Researcher: The target is a putative acetyltransferase from Vibrio, or possibly one domain of it: MDTVITTLNDSDKDNVFDLLTDPGVMRFLGPRRALTLAEAEEWFESAQFEKDRFPFRCAKSGELVGFCGMKIIEGKRDFGYFIRKKFWGKGLAKQMCQLALSQLSRRYDLSTFHIFIAENNIASQKVAQSLGWVKQKPYQNDHESGHLYQIVQE

The starting minibinder is: MSERARRFIRLLEMVIERRPEDAEMLRAVKAAYEAGDLEAAERIINEGIEKSPHADGYSFIPSHIEAERARAAQ

Backbone model:
């Protein structure tokens, strides 16, 4: 299955809400809980103006898959991805990261990106390993323990 | 006024309502933007981001203003 960077439009709203109100999707992201509908609405509107976080579509169906990119959080270039549960287990996380980082490398030194992966987030750890990101020393954020990962450019 | 500008203003109003501690600065951004003074709007938001503990939610503002300034320069 292939995914492409796209532009977000109003017909994607229900699928963005599906993503953000799913506690399984949000377990390791943002506030580590499903967003309320009011929060999801603001997030959806804000996402239409983000330049460093990209929406992704299934190349064949045109359906929204999720988001991947960078946002400044507490002064850090926080990089991450969100994938709707129906698209899990299809190799899309690695593909989305590759496509997003290809775009972001034009403006940023990718080695400066803050990439936190919780200790019990095994799926994301496997994606990071498959991308060749280097596991750093242990790190504790406000939510949980895990490790930082660093993108190494050769 | 373009549809994208209307969306931007609507979002800015939502943010002002939900972040009262930054409302004075954000209203100044909105006023400058509505007056067409994109340089002033950009200056105000960039200074506000440096001083705000809630700056993480405001990245859409300079991003949008930068895009509009680039279009206006064509």
């Amino acid at each position: 299955m292939d995914t492409v960077i796209t532009t977000l439009n109003d017909s994607d709203k229900d699928n963005v809400f599906d993503l953000l109100t799913d506690p399984g999707v949000m377990r390791f992201l943002g506030p580590r809980r499903a967003l309320t509908l009011a929060e999801a609405e603001e997030w959806f509107e804000s996402a239409q103006f983000e330049k460093d976080r990209f929406p992704f579509r299934c190349a064949k169906s045109g359906e929204l898959v999720g988001f991947c990119g960078m946002k400044i959080i507490e002064g850090k270039r926080d990089f991450g991805y969100f994938i709707r549960k129906k698209f899990w287990g299809k190799g899309l996380a690695k593909q989305m990261c590759q496509l997003a980082l290809s775009q972001l490398s034009r403006r940023y030194d990718l080695s400066t990106f803050h990439i936190f992966i919780a200790e019990n987030n095994i799926a994301s750890q496997k994606v990071a390993q498959s991308l060749g990101w280097v596991k750093q020393k242990p790190y504790q954020n406000d939510h949980e323990s895990g490790h930082l990962y660093q993108i190494v450019q050769e | 006024m373009s549809e994208r500008a209307r969306r931007f203003i609507r979002l800015l109003e939502m943010v002002i309502e939900r972040r009262p501690e930054d409302a004075e600065m954000l209203r100044a951004v909105k006023a400058a933007y509505e007056a067409g003074d994109l340089e002033a709007a950009e200056r105000i938001i960039n200074e506000g981001i440096e001083k705000s503990p809630h700056a993480d939610g405001y990245s859409f503002i300079p991003s949008h203003i930068e895009a509009e300034r680039a279009r206006a320069a064509q």

Modeller: Every structure and binding effect discussed here comes from computation, not measurement.

Researcher: What does R19Y do to the binder?

Modeller: Arg19 sits in the loop after helix 1 and forms a salt bridge with the target's Glu42. The mutant is predicted to bind much worse. Tyrosine only grazes Glu42, and giving up a charge pair for so little probably explains the loss.

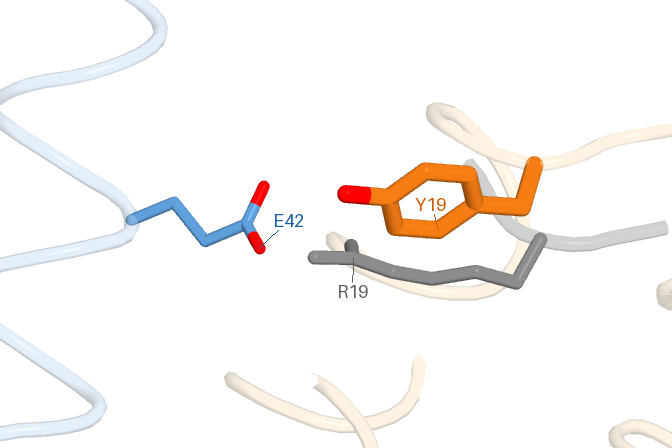
R19Y beside the target's Glu42, with the old side chain gray, the new one orange and target residues blue. Only one of the repeated predictions is pictured each time, with dashes for its possible hydrogen bonds; the text follows the consensus of the predictions, so the two can differ.

Researcher: What about R7G, in helix 1?

Modeller: Arg7 pairs with the target's Asp10 and Glu45 and rests against its Phe49. The modelled interface deteriorates sharply, and no reliable binding arrangement emerges. Glycine offers neither charge nor a side chain for packing, and it may also loosen the helix.

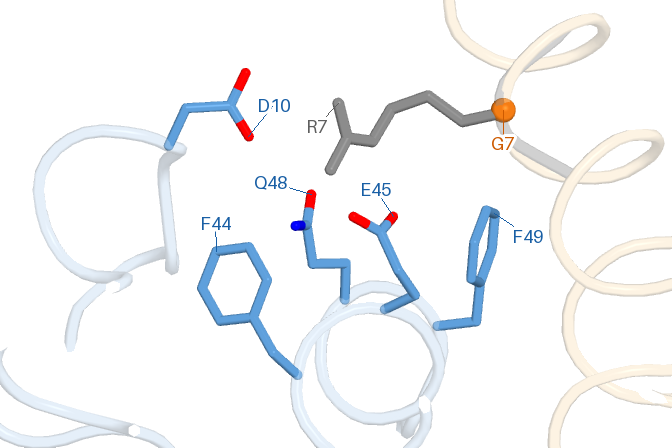
R7G overlaid on the starting pose, with the target's Asp10, Glu45 and Phe49.

Researcher: And R7I at the same position?

Modeller: It replaces the same salt bridges and Phe49 contact with a branched hydrocarbon. This too is predicted to impair binding severely, leaving the binder's placement uncertain. Since hydrophobic bulk does not substitute, the site probably needs arginine's reach and positive charge.

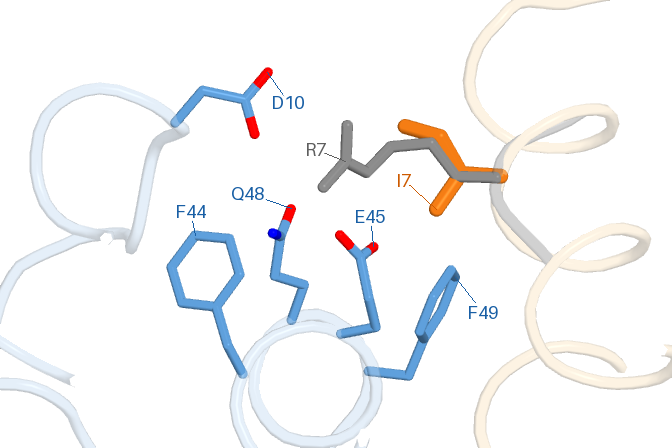
R7I overlaid on the starting pose, near the target's Asp10, Glu45 and Phe49.

Researcher: How does S59R fare, over in helix 4?

Modeller: Ser59 makes a hydrogen bond to Glu50 in a target loop. The mutation is predicted to be very harmful, with no dependable pose. Arginine could in principle pair with glutamate, but it may be too large here or be repelled by the target's nearby Lys71.

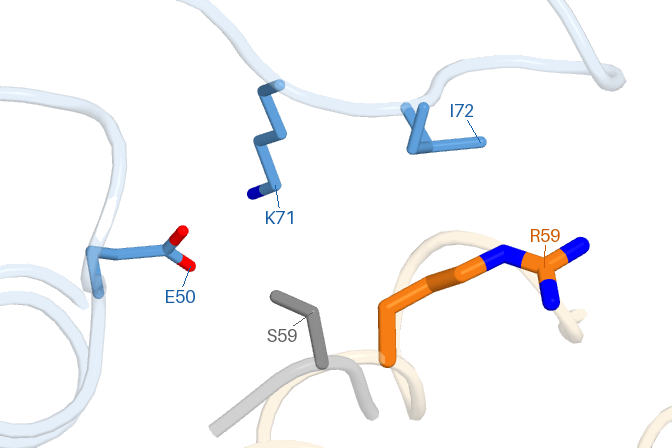
S59R with the target's Glu50, Lys71 and Ile72.

Researcher: What happens with F60A, S63H and R69L together?

Modeller: All lie in helix 4. Phe60 leans on the target's Phe49, Ser63 hydrogen-bonds to that residue's backbone, and Arg69 has no consistent partner. The candidate is predicted to bind far worse and has no convincing pose. Lost aromatic packing could contribute, but the combination does not reveal which mutation is responsible.

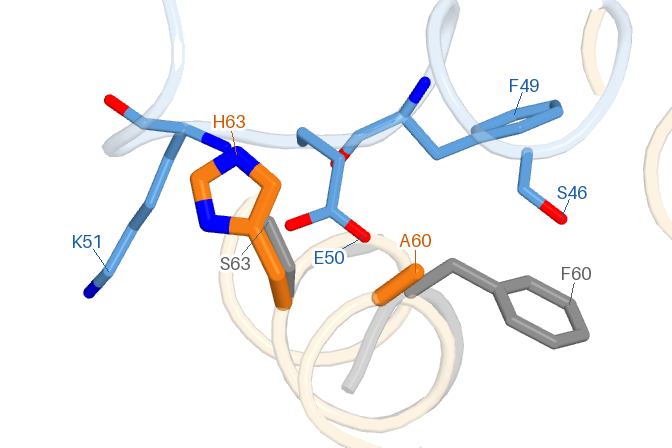
F60A and S63H overlaid on the starting pose, with the target's Ser46, Phe49, Glu50 and Lys51.

Researcher: What about M14K, R18K and D56W?

Modeller: In helix 1, Met14 lies against the target's Glu41 and Glu42, and Arg18 pairs with Glu42. In helix 4, Asp56 touches the target's Ile73 and hydrogen-bonds to the backbone of its Glu74. The modelled interface deteriorates.

The binder shifts, with Lys14 pairing with Glu45, Lys18 keeping the Glu42 bridge, and Trp56 settling against the target's Gly30, Pro31, Trp43 and Lys71. The binder's Ser59 and Phe60 gain contacts, but its Arg7 and Arg10 lose their salt bridges. The new contacts apparently do not repay that loss.

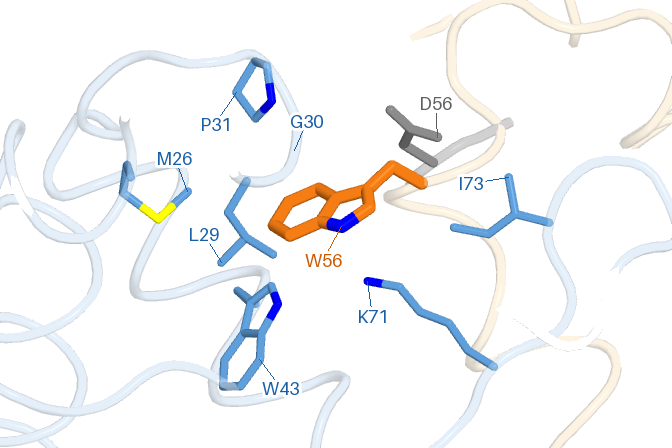
D56W with the old binder overlaid on the new pose, near the target's Gly30, Pro31, Trp43 and Lys71.

Researcher: How does the combination of V15K, F60A and S63H do?

Modeller: Val15, in helix 1, only brushes the target's Glu42, while Phe60 and Ser63 engage the side chain and backbone of its Phe49. This candidate is predicted to bind better and becomes the current lead, with all three mutations carried forward.

Lys15 forms a salt bridge with the target's Glu42 and a hydrogen bond to its Ser46. Ala60 fits against Ser46 and Phe49, and His63 hydrogen-bonds to Glu50 and touches Lys51. F60A and S63H also appear in the earlier combination with R69L, so their setting matters. Lysine is a plausible contributor on this acidic surface, but its effect is not isolated.

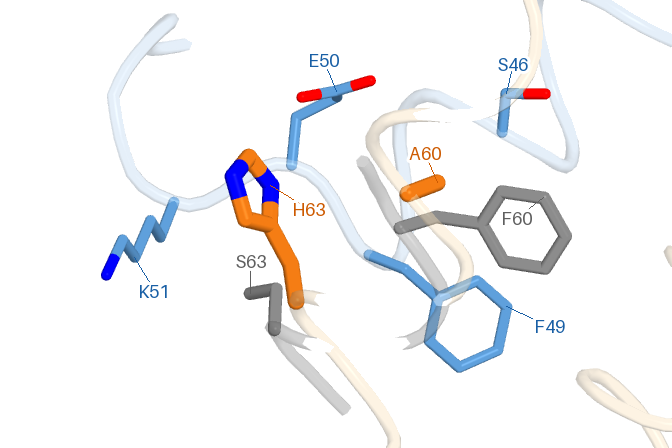
F60A and S63H beside the target's Ser46, Phe49, Glu50 and Lys51.

Researcher: What does D56N do to the current lead?

Modeller: Asp56 touches the target's Ile73 and makes hydrogen bonds involving the backbone with its Lys71 and Glu74, while sitting close to Glu74's negative charge. The mutation is predicted to be harmless, with no clear gain, and is not kept. Asparagine preserves those contacts and removes the like-charge pairing, suggesting that the repulsion costs little.

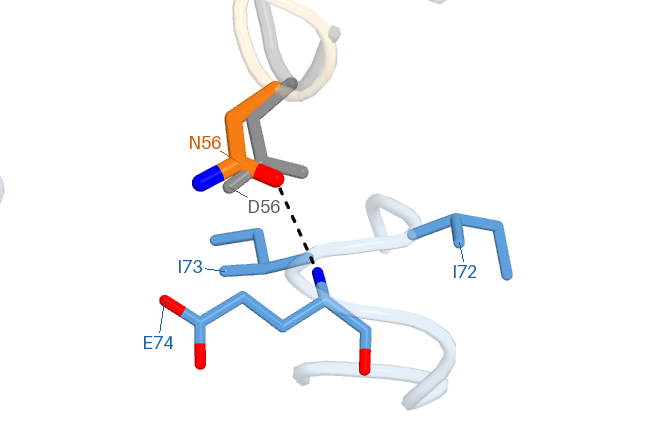
D56N with the target's Ile72, Ile73 and Glu74.

Researcher: And M14I with R19Y?

Modeller: In the current lead, Met14 lies across the target's Glu41, Glu42 and Glu45, and Arg19 has no stable contact. The pair is predicted to impair binding. Ile14 keeps Glu42 and Glu45 but misses Glu41. Tyr19 now packs against Glu42 and hydrogen-bonds to it, and the binder's Lys15 also packs there. Isoleucine's shorter reach or the lost positive charge may outweigh these gains, though the contacts do not settle it.

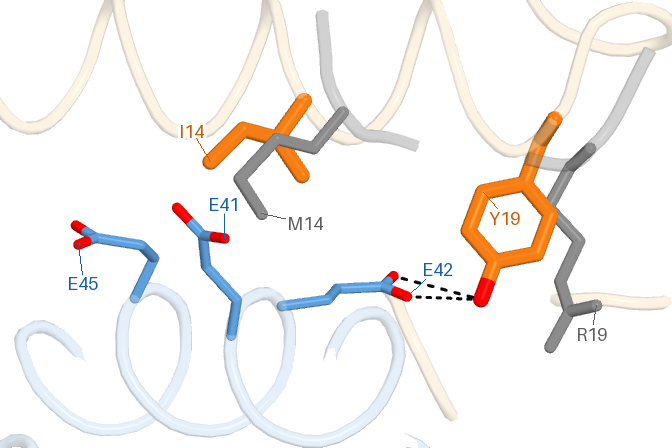
M14I and R19Y with the target's Glu41, Glu42 and Glu45.

Researcher: What is the effect of L11H?

Modeller: Leu11, in helix 1, nestles among the target's Glu45, Ser46 and Phe49. The mutant is predicted to bind much worse, and its position on the target is unresolved. A flat, polar ring is probably a poor replacement for leucine in this central packing site.

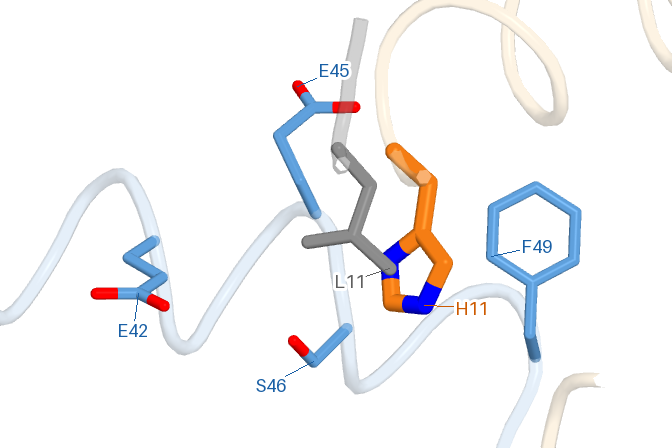
L11H with the target's Glu42, Glu45, Ser46 and Phe49.

Researcher: What about H54N?

Modeller: His54 is in the loop before helix 4 and makes no lasting contact with the target. Predicted binding is essentially unchanged, so the current lead stands. Asparagine finds no partner either, which probably explains the lack of effect.

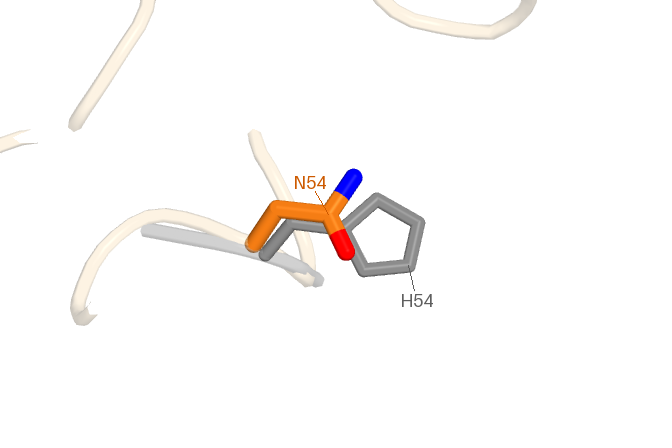
H54N, with no target residue near enough to draw.

Researcher: And G57N?

Modeller: Gly57, early in helix 4, also has no regular contact with the target. The mutation is predicted to be helpful and joins the current lead. Asn57 hydrogen-bonds to the target's Glu42. As this is the only mutation, the gain belongs to it, most likely because its amide reaches a carboxylate that glycine cannot.

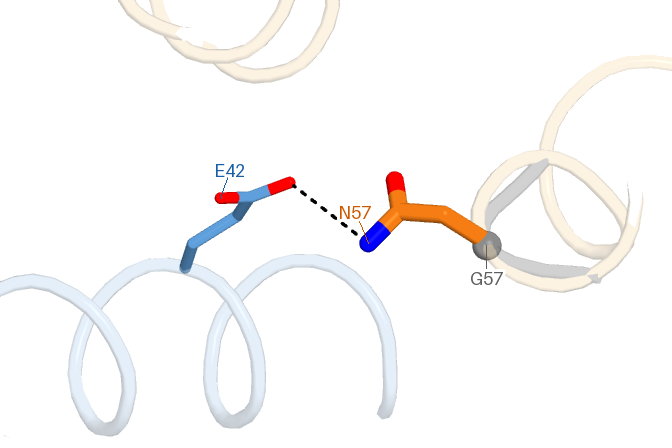
G57N beside the target's Glu42.

Researcher: How do R10A and H63S fare together?

Modeller: The binder's Arg10, in helix 1, has no persistent contact in the current lead, despite pairing with the target's Glu45 at the start. His63 rests on the target's Lys51. The modelled interface improves, and both mutations are kept.

Ala10 stays clear of the target, and the restored Ser63 still touches Lys51. Elsewhere, the binder's Arg18 leaves the target's Glu39, gains a salt bridge with Glu41, and packs against Ala38 while hydrogen-bonding to its backbone. The binder's Met14 loses touch with Glu45. The Arg18 rearrangement may explain the gain, but neither mutation can be credited alone.

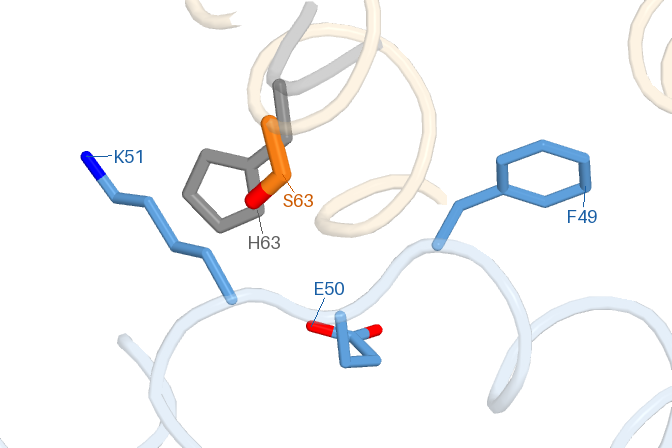
H63S with the target's Phe49, Glu50 and Lys51.

Researcher: What happens with F8I, M14E and D56L?

Modeller: Phe8, in helix 1, packs against the target's Phe49, and Met14 against its Glu41 and Glu42. Asp56 holds the target's stretch from Lys71 to Glu74. The set is predicted to be very harmful, yielding no trustworthy pose. It removes an aromatic contact, puts an acid among acids and strips away a polar side chain, any of which could matter.

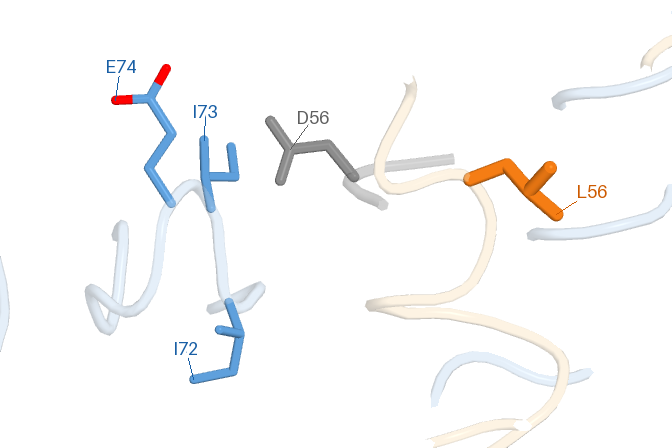
D56L overlaid on the current lead's pose, with the target's Ile72, Ile73 and Glu74.

Researcher: What about K15Y with A60R?

Modeller: Lys15 pairs with the target's Glu42 and hydrogen-bonds to its Ser46. Ala60 fits against the target's Ser46, Phe49 and Glu50, with a backbone hydrogen bond to Glu50. This candidate is predicted to bind far worse.

Tyr15 merely packs against Glu42. Arg60 keeps the packing and gains a Glu50 salt bridge and a hydrogen bond to the Ser46 backbone, but approaches the target's positive Arg53 and Lys71. The binder's Ser59 loses Glu50 and Lys71, and its Arg18 stops packing on Glu42. Repulsion and lost polar contacts probably outweigh the new bridge.

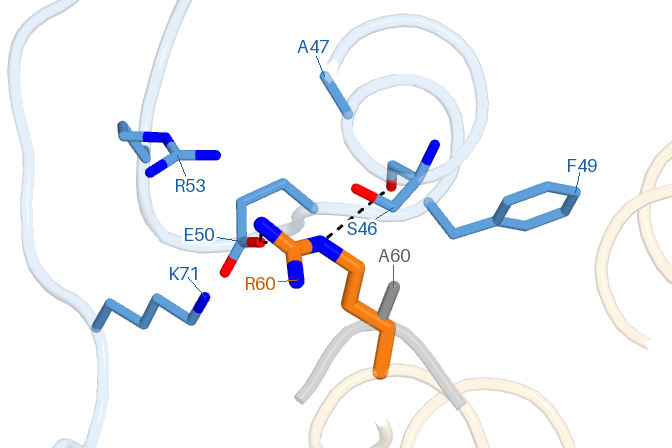
A60R among the target's Ser46, Phe49, Glu50, Arg53 and Lys71.

Researcher: And R7M, F8I and S63V?

Modeller: Arg7 pairs with the target's Asp10 and Glu45 and lies along its Gln48 and Phe49. Phe8 also touches Phe49, and Ser63 touches the target's Lys51. The modelled interface deteriorates badly, with no well-defined pose. Losing Arg7 is a likely cause, given its single substitutions, although the other mutations may contribute.

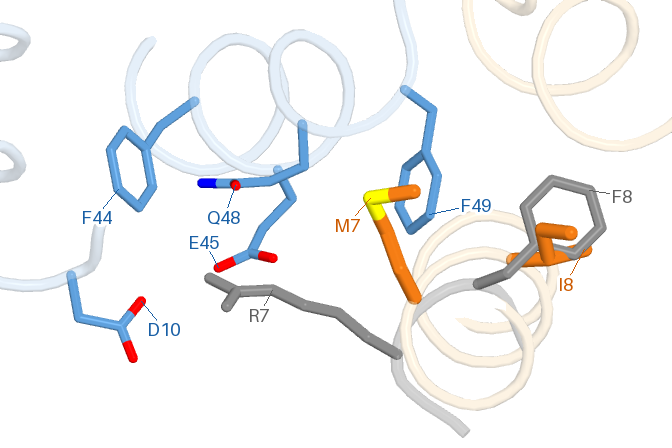
R7M and F8I overlaid on the current lead's pose, near the target's Asp10, Glu45, Gln48 and Phe49.

Researcher: How do L11Q, M14A and D56E do?

Modeller: Leu11 and Met14 cover the target helix between Glu41 and Phe49, and Asp56 contacts the target's Lys71, Ile73 and Glu74. The combination is predicted to impair binding greatly, and no credible pose remains. Thinner hydrophobic packing along helix 1 is a plausible reason, and a longer acid near Glu74 may add to it.

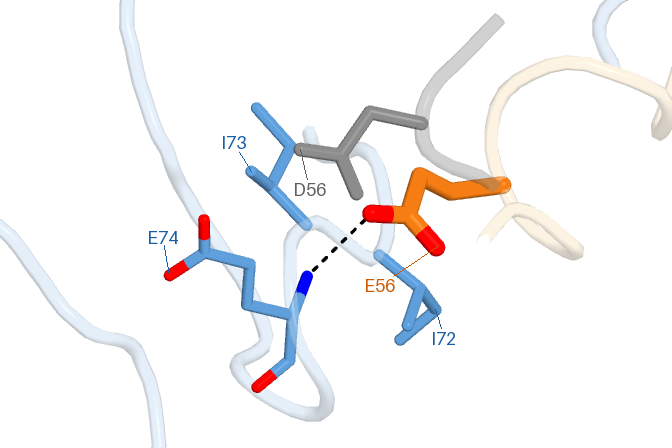
D56E with the target's Ile72, Ile73 and Glu74.

Researcher: Which design comes out best overall?

Modeller: The one carrying R10A, V15K, G57N and F60A, with position 63 back to serine. It is predicted to bind much better than the starting design, and its modelled interface is confident.

Its sequence is: MSERARRFIALLEMKIERRPEDAEMLRAVKAAYEAGDLEAAERIINEGIEKSPHADNYSAIPSHIEAERARAAQ

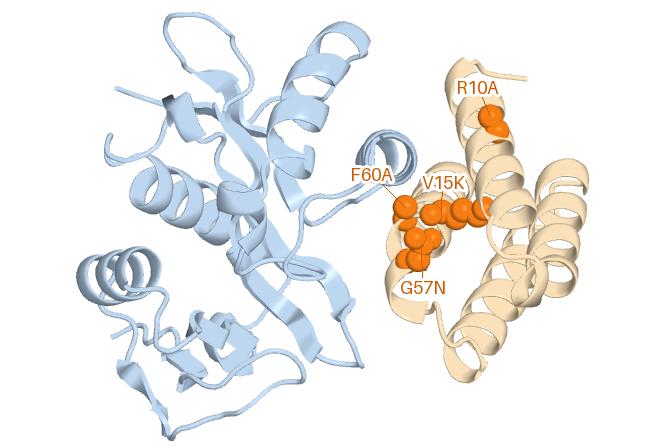
The final complex, with the target pale blue, the binder pale orange and side chains that differ from the start as orange spheres.

Researcher: So what does this target want from a binder?

Modeller: The predictions favor a hydrophobic patch around the target's Phe49, flanked by positive charges facing its acidic residues. The binder's Phe8 and Leu11 supply that patch, with Arg4, Ala60 and His64 also meeting Phe49, and Met14 extends the packing toward the target's Glu41 and Glu42. Arg7 reaches the target's Asp10 and Glu45, while Lys15, Arg18 and Arg19 converge on Glu42, joined by a hydrogen bond from Asn57.

Along helix 4, the predictions favor compact side chains: aspartate or asparagine at 56, serine at 59 and 63, and alanine at 60, though the last two are judged only in combinations. The binder's Glu66 pairs with the target's Lys51, and positions 10 and 54 appear tolerant.

They argue against removing Arg7, making position 11 polar, or putting tyrosine at 19. Arginine at 59, and possibly at 60, is also disfavored, probably because the target's Glu50 has positively charged neighbors.